The target was the 4'-phosphopantetheinyl transferase domain-containing protein from Halteria grandinella.

Target sequence: MAFKIPRIFGVGTDICSVQRMTHMIDRGPQFLDRFLKRVLHDQEIEEFKKINQSQEDVKQAGQYLASRWAFKEAMVKASGNTGLYYPGMYLKKGENKGKPVPTIEGEVNIKIMLEELQISGIHASISHEDQFAVAYVTLETLLVI

Starting minibinder sequence: QIIVDAEAIEKSENDDAYMLYNFAGKKELEDGRVLVYLTHSARNLFPDKTDEELIEILEKAAQ

Co-folded model of the target and the binder:
């Protein structure tokens, strides 16, 4: 068995306006559906719809979209690869006590992250205030000794 | 990459142009028009389209 130690591959951060996302919501349901499908994983779309149920929820729904956009942007910045497919990168609900788990899916993303870049770990944190969401992503790789 | 009137894009029924404009890079010019340039964010919204196709979408909506 080869000896492997973790190393930081890259770090990325992004800040996203909540207002940009409330504009996507407010344009109308058909437009919003197209936007969601271009950006979000199916599980994220399901979560978003539970949040966005009325006009009173638009700010909270915008915060959700901004945080998830920022996460995907931060993934691109941390990897240095603009070919990543956004719906295939998401924060999967943690089981029981868990933090959301950064997850990649889909042939394009797996080829880039696992095969080409050999990423072995993804760490992410998101936070938001009234006007902005931020995301931080750290990618690990294994160095063979 | 293209100069547009922002009001024309906002009034456009072209949803792709609206989406693209809102995620593209923008610089307001002295006469009130906007210089729009593609970013990786804008390209990632449309992974199936070339830069030329994206610029055409914006040009068509800004007419």
């Amino acid at each position: 068995m080869a000896f492997k130690i973790p190393r930081i591959f890259g770090v990325g951060t992004d800040i996203c306006s909540v207002q940009r996302m409330t504009h996507m919501i407010d344009r109308g349901p058909q437009f919003l559906d197209r936007f969601l499908k271009r950006v979000l994983h199916d599980q994220e779309i399901e979560e978003f719809k539970k949040i966005n149920q009325s006009q009173e929820d638009v700010k909270q729904a915008g915060q959700y979209l901004a945080s998830r956009w920022a996460f995907k942007e931060a993934m691109v910045k941390a990897s240095g690869n603009t070919g990543l497919y956004y719906p295939g990168m998401y924060l999967k609900k943690g089981e029981n006590k868990g933090k959301p788990v950064p997850t990649i899916e889909g042939e394009v993303n797996i080829k880039i992250m696992l095969e080409e870049l050999q990423i072995s770990g993804i760490h992410a944190s998101i936070s938001h205030e009234d006007q902005f969401a931020v995301a931080y992503v750290t990618l690990e790789t294994l160095l063979v000794i | 990459q293209i100069i547009v009137d922002a009001e024309a894009i906002e009034k456009s029924e072209n949803d792709d142009a609206y989406m693209l404009y809102n995620f593209a890079g923008k610089k307001e010019l002295e006469d009130g028009r906007v210089l729009v340039y593609l970013t990786h964010s804008a390209r990632n919204l449309f992974p199936d389209k070339t830069d030329e196709e994206l610029i055409e979408i914006l040009e068509k909506a800004a007419q």

All structures and binding effects described here were predicted by computation, and none was measured in a laboratory.

## Mutant 1: Tyr18 to Trp

Replacing the binder's Tyr18 with Trp was computed to be strongly unfavorable relative to the starting design, which remained the reference. From the second helix, tyrosine lay against the target's Met24, Arg27 and Phe31. Tryptophan kept these partners and reached His23, but the binder's Met19 and Leu45 lost contacts with target Arg38, and its Asn22 left target Met24. The larger ring may have been accommodated at its neighbors' expense.

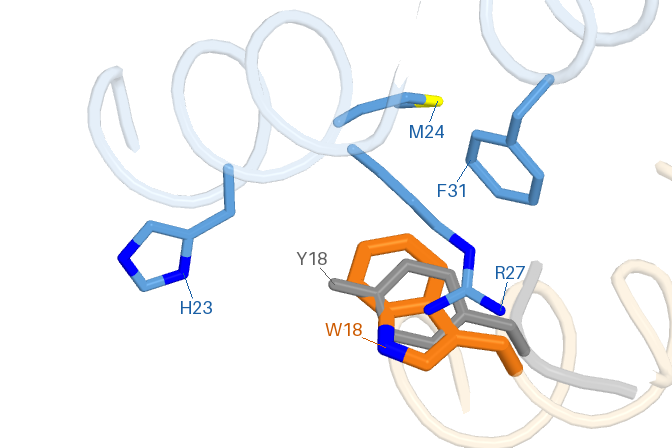
Tyr18 to Trp, with the old side chain in gray, the new one in orange, and target His23, Met24, Arg27 and Phe31 in blue. The close-ups each come from a single predicted structure, whose polar contacts are dashed; the text counts only contacts that most of the models share.

## Mutant 2: Glu13 to Asp

With Asp in place of Glu13, the binder scored about level with the reference, and the replacement was not kept. Either acid at this loop position only grazed the target's Arg27, so shortening the side chain probably sacrificed little. Binder His40 also lost its contact with target Val76, at no evident cost.

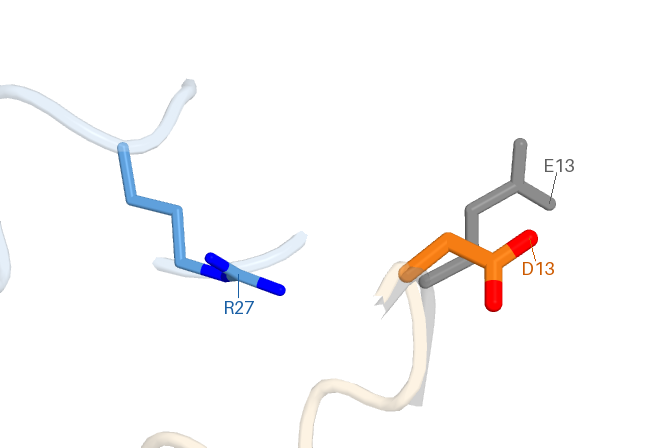
Glu13 to Asp, shown with target Arg27.

## Mutant 3: Pro47 to Ile

The replacement of Pro47 by Ile was computed to be neutral, leaving the reference unchanged. In this binder loop, proline had brushed the target's Tyr85, whereas isoleucine rested against both Gly83 and Tyr85. Binder His40 again parted from target Val76. The added nonpolar contact brought no net predicted benefit.

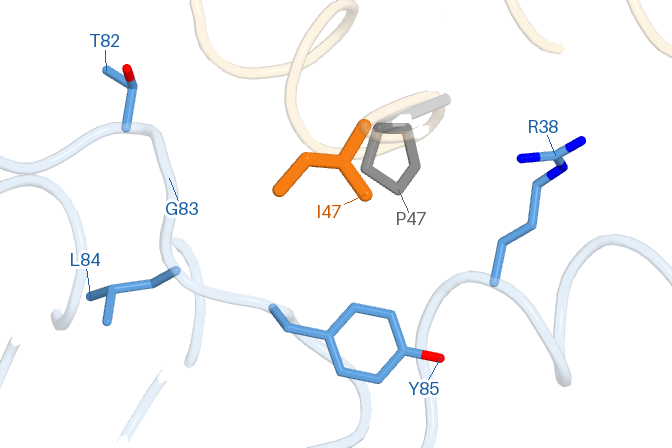
Pro47 to Ile, shown with target Arg38, Thr82, Gly83, Leu84 and Tyr85.

## Mutant 4: Phe46 to Gln

Changing Phe46 to Gln gave a mutant that scored below the reference and was set aside. Both side chains lay against the target's Arg38 from a binder loop, so the identity of the partner did not explain the decline. An aromatic face can engage both the charged group and the aliphatic stem of arginine, and the flexible amide was plausibly a poorer substitute.

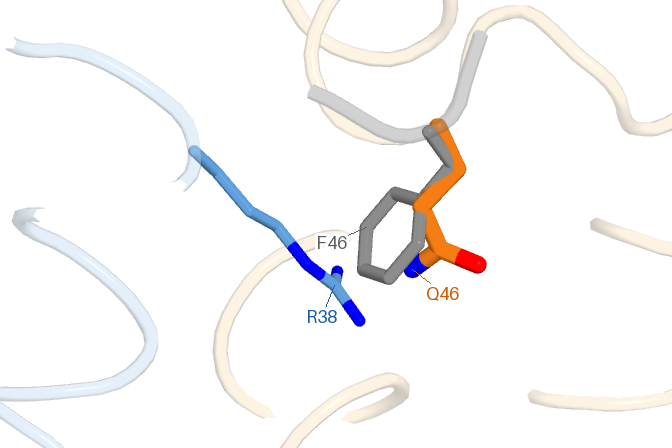
Phe46 to Gln, shown with target Arg38.

## Mutant 5: Asp15 to Ile

Asp15 to Ile, in the binder's second helix, was computed to be unfavorable and was not retained. Aspartate had formed a salt bridge with the target's Arg27 while touching Phe31. Isoleucine contacted target Gln30, Phe31 and Arg34, but could not pair with a charge. Binder Met19 also withdrew from target Phe31 and Arg38, and binder Asn22 from target Met24. New hydrogen bonds, from binder Glu10 to target Arg27 and binder Asn44 to target Glu73, did not compensate, suggesting that this arginine-flanked site suited an acid.

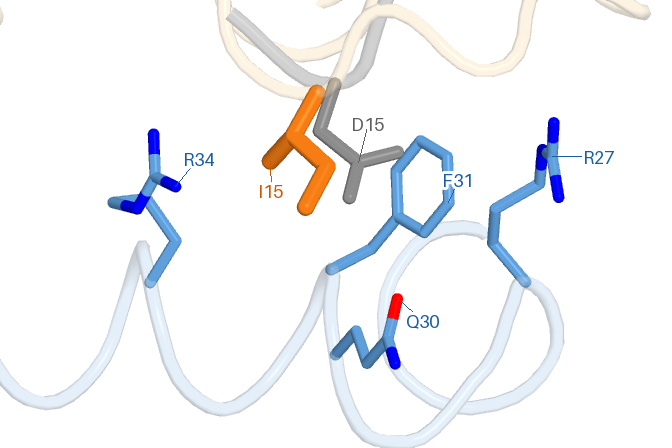
Asp15 to Ile, shown with target Arg27, Gln30, Phe31 and Arg34.

## Mutant 6: Asn44 to Ala

The mutant carrying Ala instead of Asn44 scored above the reference and took its place. Asparagine, in the binder's third helix, had both touched and hydrogen-bonded to the target's Tyr86. Alanine gave up the bond but stayed against the tyrosine, while binder His40 gained a hydrogen bond to target Glu73. A small side chain with a strong helical preference may have let this helix sit more comfortably. All later mutants carried Ala44.

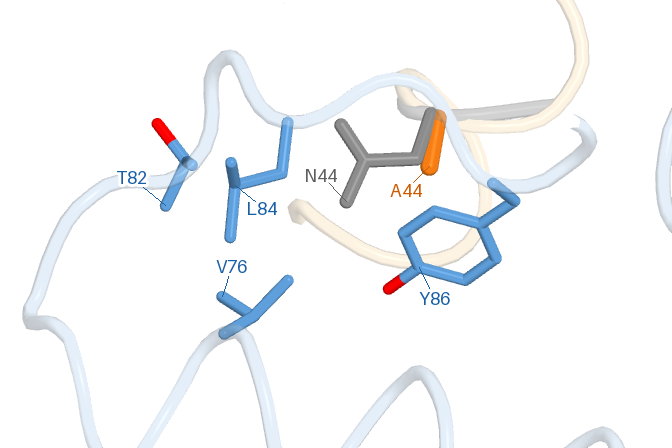
Asn44 to Ala, shown with target Val76, Thr82, Leu84 and Tyr86.

## Mutant 7: Phe23 to Glu

Introducing Glu at Phe23 was computed to be unfavorable against the new reference, which was kept. From the binder's second strand, phenylalanine occupied a largely hydrophobic patch formed by the target's Arg20, Met21, Met24, Phe35 and Trp69. Glutamate made a salt bridge with Arg20 but otherwise touched only Trp69, and binder Tyr18 lost target Met24. The ion pair apparently could not make up for the lost nonpolar burial.

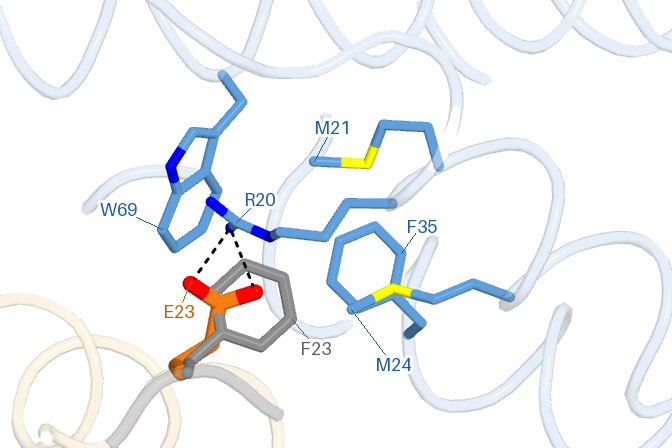
Phe23 to Glu, shown with target Arg20, Met21, Met24, Phe35 and Trp69.

## Mutant 8: Glu10 to Asp

Shortening Glu10 to Asp made no appreciable computed difference, and Glu10 was retained. This residue of the binder's first helix had only marginal contact with the target's Arg27 in either form. With the charge preserved and no other contact altered, the interface had little reason to respond.

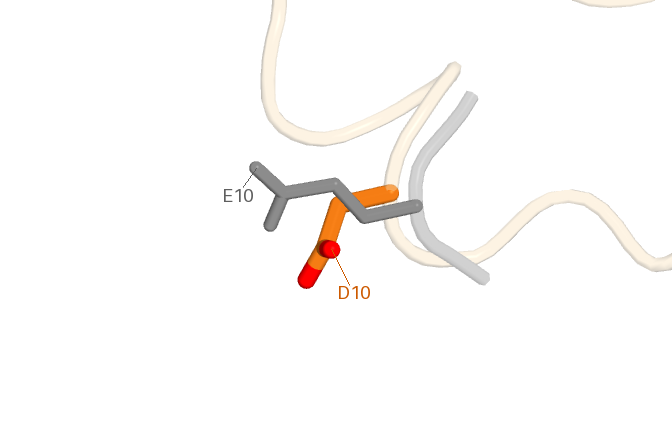
Glu10 to Asp, with no target residue near enough to be drawn.

## Mutant 9: Ser12 to Glu

Ser12 to Glu scored on a par with the reference and was not adopted. This binder loop residue hydrogen-bonded to the target's Arg27 through its backbone, which glutamate could do as readily as serine. The neighboring Glu13 added a backbone bond to the same arginine without improving the prediction.

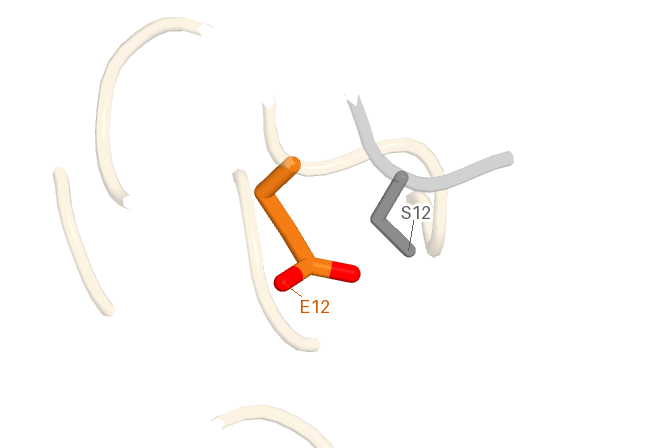
Ser12 to Glu, with no target residue close enough to appear.

## Mutant 10: Ile2 to Val

Valine in place of Ile2 was computed to be neither favorable nor unfavorable, so the reference stood. Neither residue made a consistent contact with the target from the binder's first strand. Both are branched, nonpolar and well suited to strands, which probably made the exchange easy to tolerate.

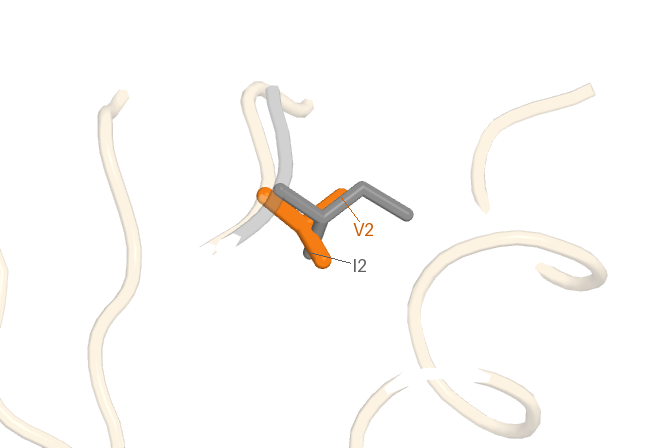
Ile2 to Val, with no target residue within drawing range.

## Mutant 11: Phe46 to Gln

Phe46 to Gln, now made alongside Ala44, again scored below the reference and was discarded. Glutamine still lay against the target's Arg38, but this time the adjacent binder Leu45 lost its backbone hydrogen bond to that arginine. Because the earlier decline had occurred without this loss, removal of the aromatic ring was the likelier common cause.

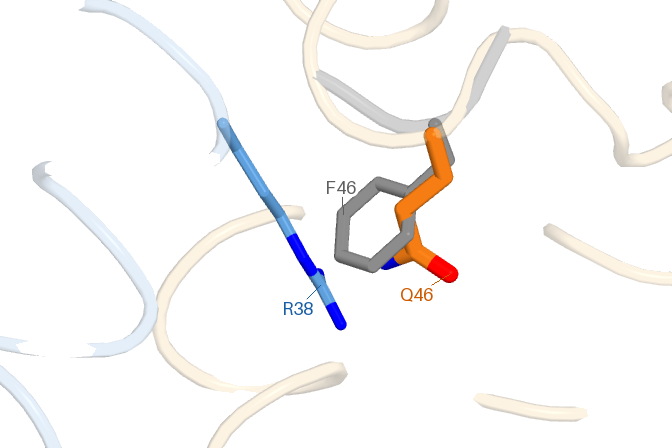
Phe46 to Gln in the Ala44 background, shown with target Arg38.

## Mutant 12: Met19 to Tyr

When Met19 was replaced by Tyr, the binder scored far below the reference, and methionine was kept. From the second helix, methionine had fitted against the target's Phe31, Phe35 and Arg38. Tyrosine retained these contacts, added Met24 and hydrogen-bonded to the backbone of Phe31 and Phe35. However, binder Ser12 lost its bond to target Arg27, while binder Asn22 and Pro47 lost their contacts with target Met24 and Tyr85, respectively. Such scattered losses suggested that the rigid ring had shifted the binder on the target.

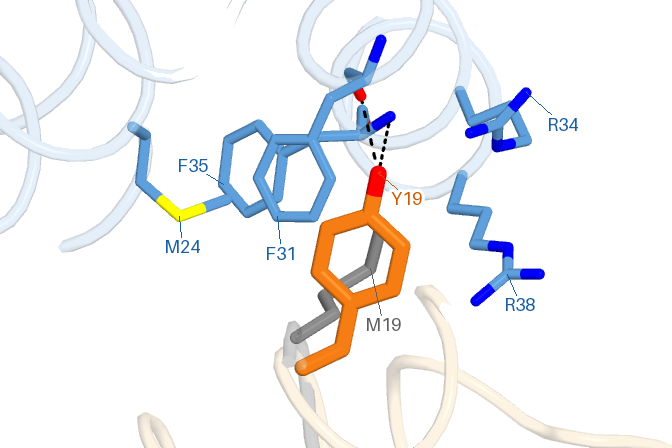
Met19 to Tyr, shown with target Met24, Phe31, Arg34, Phe35 and Arg38.

## Mutant 13: Glu13 to His

Exchanging Glu13 for His was computed to be essentially neutral and was not carried forward. The faint contact between this binder loop residue and the target's Arg27 disappeared, as did the hydrogen bond from binder His40 to target Glu73. Position 13 thus seemed not to need its charge, and the His40 bond was probably not the main source of the gain from Ala44.

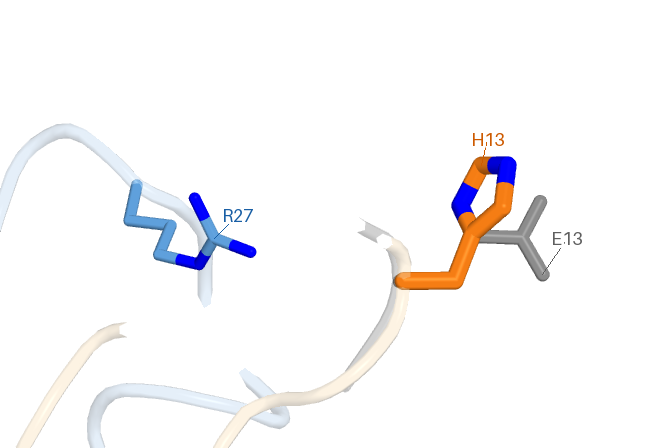
Glu13 to His, shown with target Arg27.

## Mutant 14: Met19 to Phe

Met19 to Phe was computed to be highly unfavorable, and the reference was unchanged. Phenylalanine kept the target's Phe31 and Phe35, gave up Arg38, and reached Met24 and Arg34. Meanwhile the binder's Tyr18 and Asn22 both lost target Met24. Since tyrosine had fared similarly, the ring itself, with or without a hydroxyl, appeared to crowd a space that the slender, flexible methionine fitted.

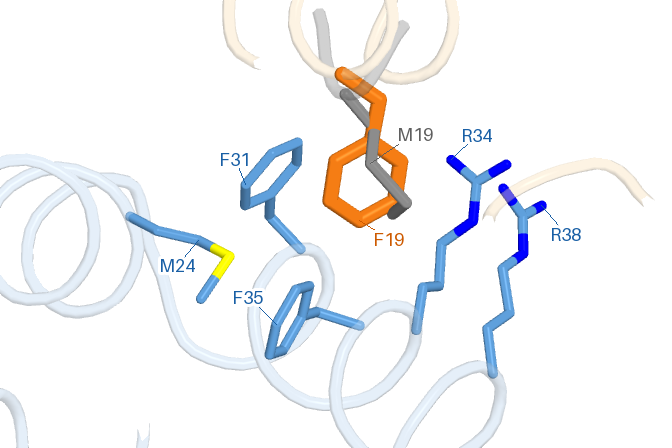
Met19 to Phe, shown with target Met24, Phe31, Arg34, Phe35 and Arg38.

## Mutant 15: Asn14 to Asp

The Asn14 to Asp mutant scored much the same as the reference and was not kept. Both residues only skirted the target's Arg27 from a binder loop. The added negative charge formed no salt bridge, presumably because it was not held close enough to the arginine.

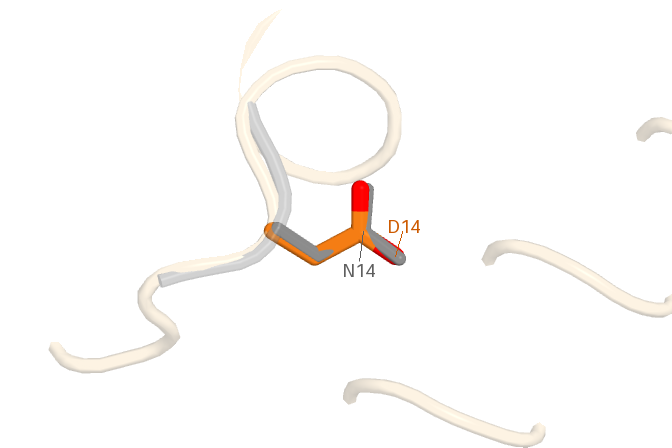
Asn14 to Asp, with no target residue sufficiently near to be shown.

## Mutant 16: Phe23 to Asp

Aspartate in place of Phe23 scored below the reference and was dropped. It formed a salt bridge with the target's Arg20 but abandoned Met21, Met24, Phe35 and Trp69. Binder Asn22 gained packing and hydrogen bonds with target Arg20, yet binder Tyr18, Ser41 and Pro47 lost their respective contacts with target Met24, Glu73 and Tyr85. As with glutamate, polar interactions at the rim seemed a poor exchange for covering the hydrophobic patch.

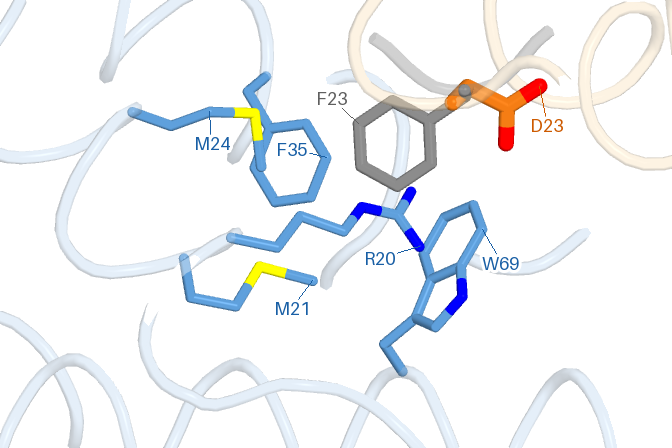
Phe23 to Asp, shown with target Arg20, Met21, Met24, Phe35 and Trp69.

## Mutant 17: Tyr18 to Phe

Replacing Tyr18 with Phe was computed to be favorable, and this mutant became the reference. Phenylalanine preserved the contacts with the target's Met24, Arg27 and Phe31 and added His23, to which binder Glu10 now hydrogen-bonded. Tryptophan had also reached His23, so that contact alone could not explain the gain. More plausibly, a compact ring without a hydroxyl fitted the site without disturbing its neighbors.

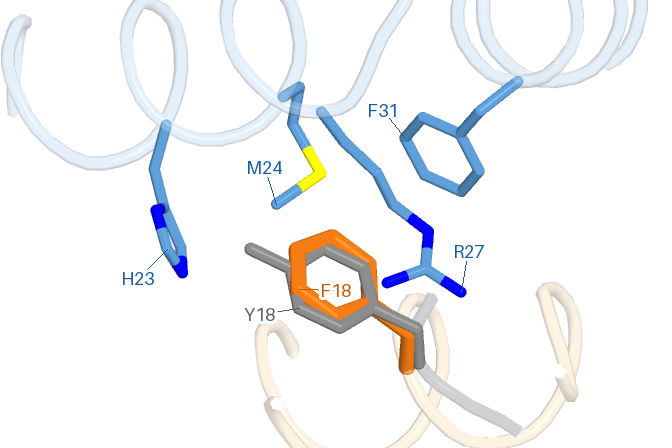
Tyr18 to Phe, shown with target His23, Met24, Arg27 and Phe31.

## Mutant 18: Phe18 to Gln

With Phe18 changed to Gln, the binder scored far below the reference, so Phe18 stayed. Glutamine still touched the target's Arg27 and Phe31 but no longer reached His23 or Met24. Binder Glu10 and Ser12 lost their hydrogen bonds to target His23 and Arg27, respectively, and binder Asp15 lost a salt bridge to target Arg34, although binder Met19 gained contact with that arginine. The ring had apparently both covered nonpolar surface and steadied the surrounding polar interactions.

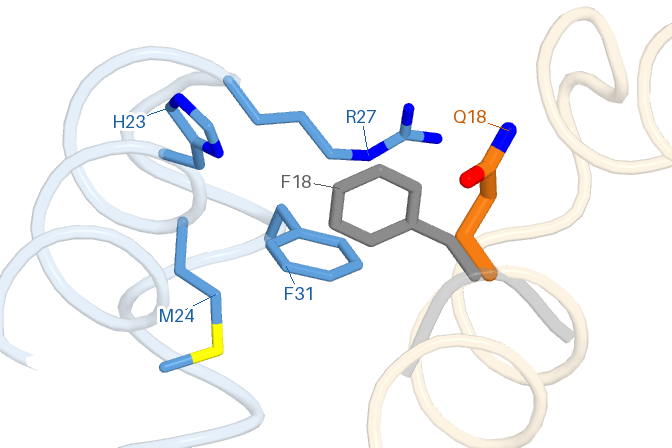
Phe18 to Gln, shown with target His23, Met24, Arg27 and Phe31.

## The final design and the target's preferences

The best design was mutant 17, which combined Asn44 to Ala with Tyr18 to Phe. It scored far above the starting design, and its interface was predicted with confidence.

Final sequence: QIIVDAEAIEKSENDDAFMLYNFAGKKELEDGRVLVYLTHSARALFPDKTDEELIEILEKAAQ

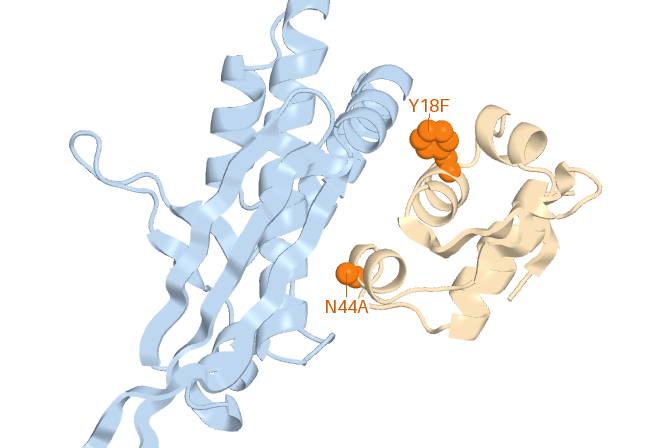
The final complex, with the target in pale blue, the binder in pale orange, and the side chains that differ from the start as orange spheres.

The predictions favored a closely fitted hydrophobic center. Binder Phe18 covered target His23, Met24, Arg27 and Phe31, and was preferred to Tyr and especially to Trp or Gln. Position 19 favored flexible Met over aromatic rings against target Phe31, Phe35 and Arg38. Position 23 favored Phe over either acid on the patch around target Met21, Met24, Phe35 and Trp69.

Around this center, the predictions favored an acid at binder position 15, paired with target Arg27 and Arg34, an aromatic ring at position 46 against target Arg38, and a small Ala at position 44 against target Tyr86. Binder Asp16, Asn22, His40, Ser41 and Leu45 also contributed contacts but were never varied, while positions 2, 10, 12, 13, 14 and 47 tolerated the replacements tried without gain. The changes to avoid were extra bulk at positions 18 and 19, polar side chains in place of the interface phenylalanines, and loss of the charge at position 15, even where the new residue made additional contacts of its own.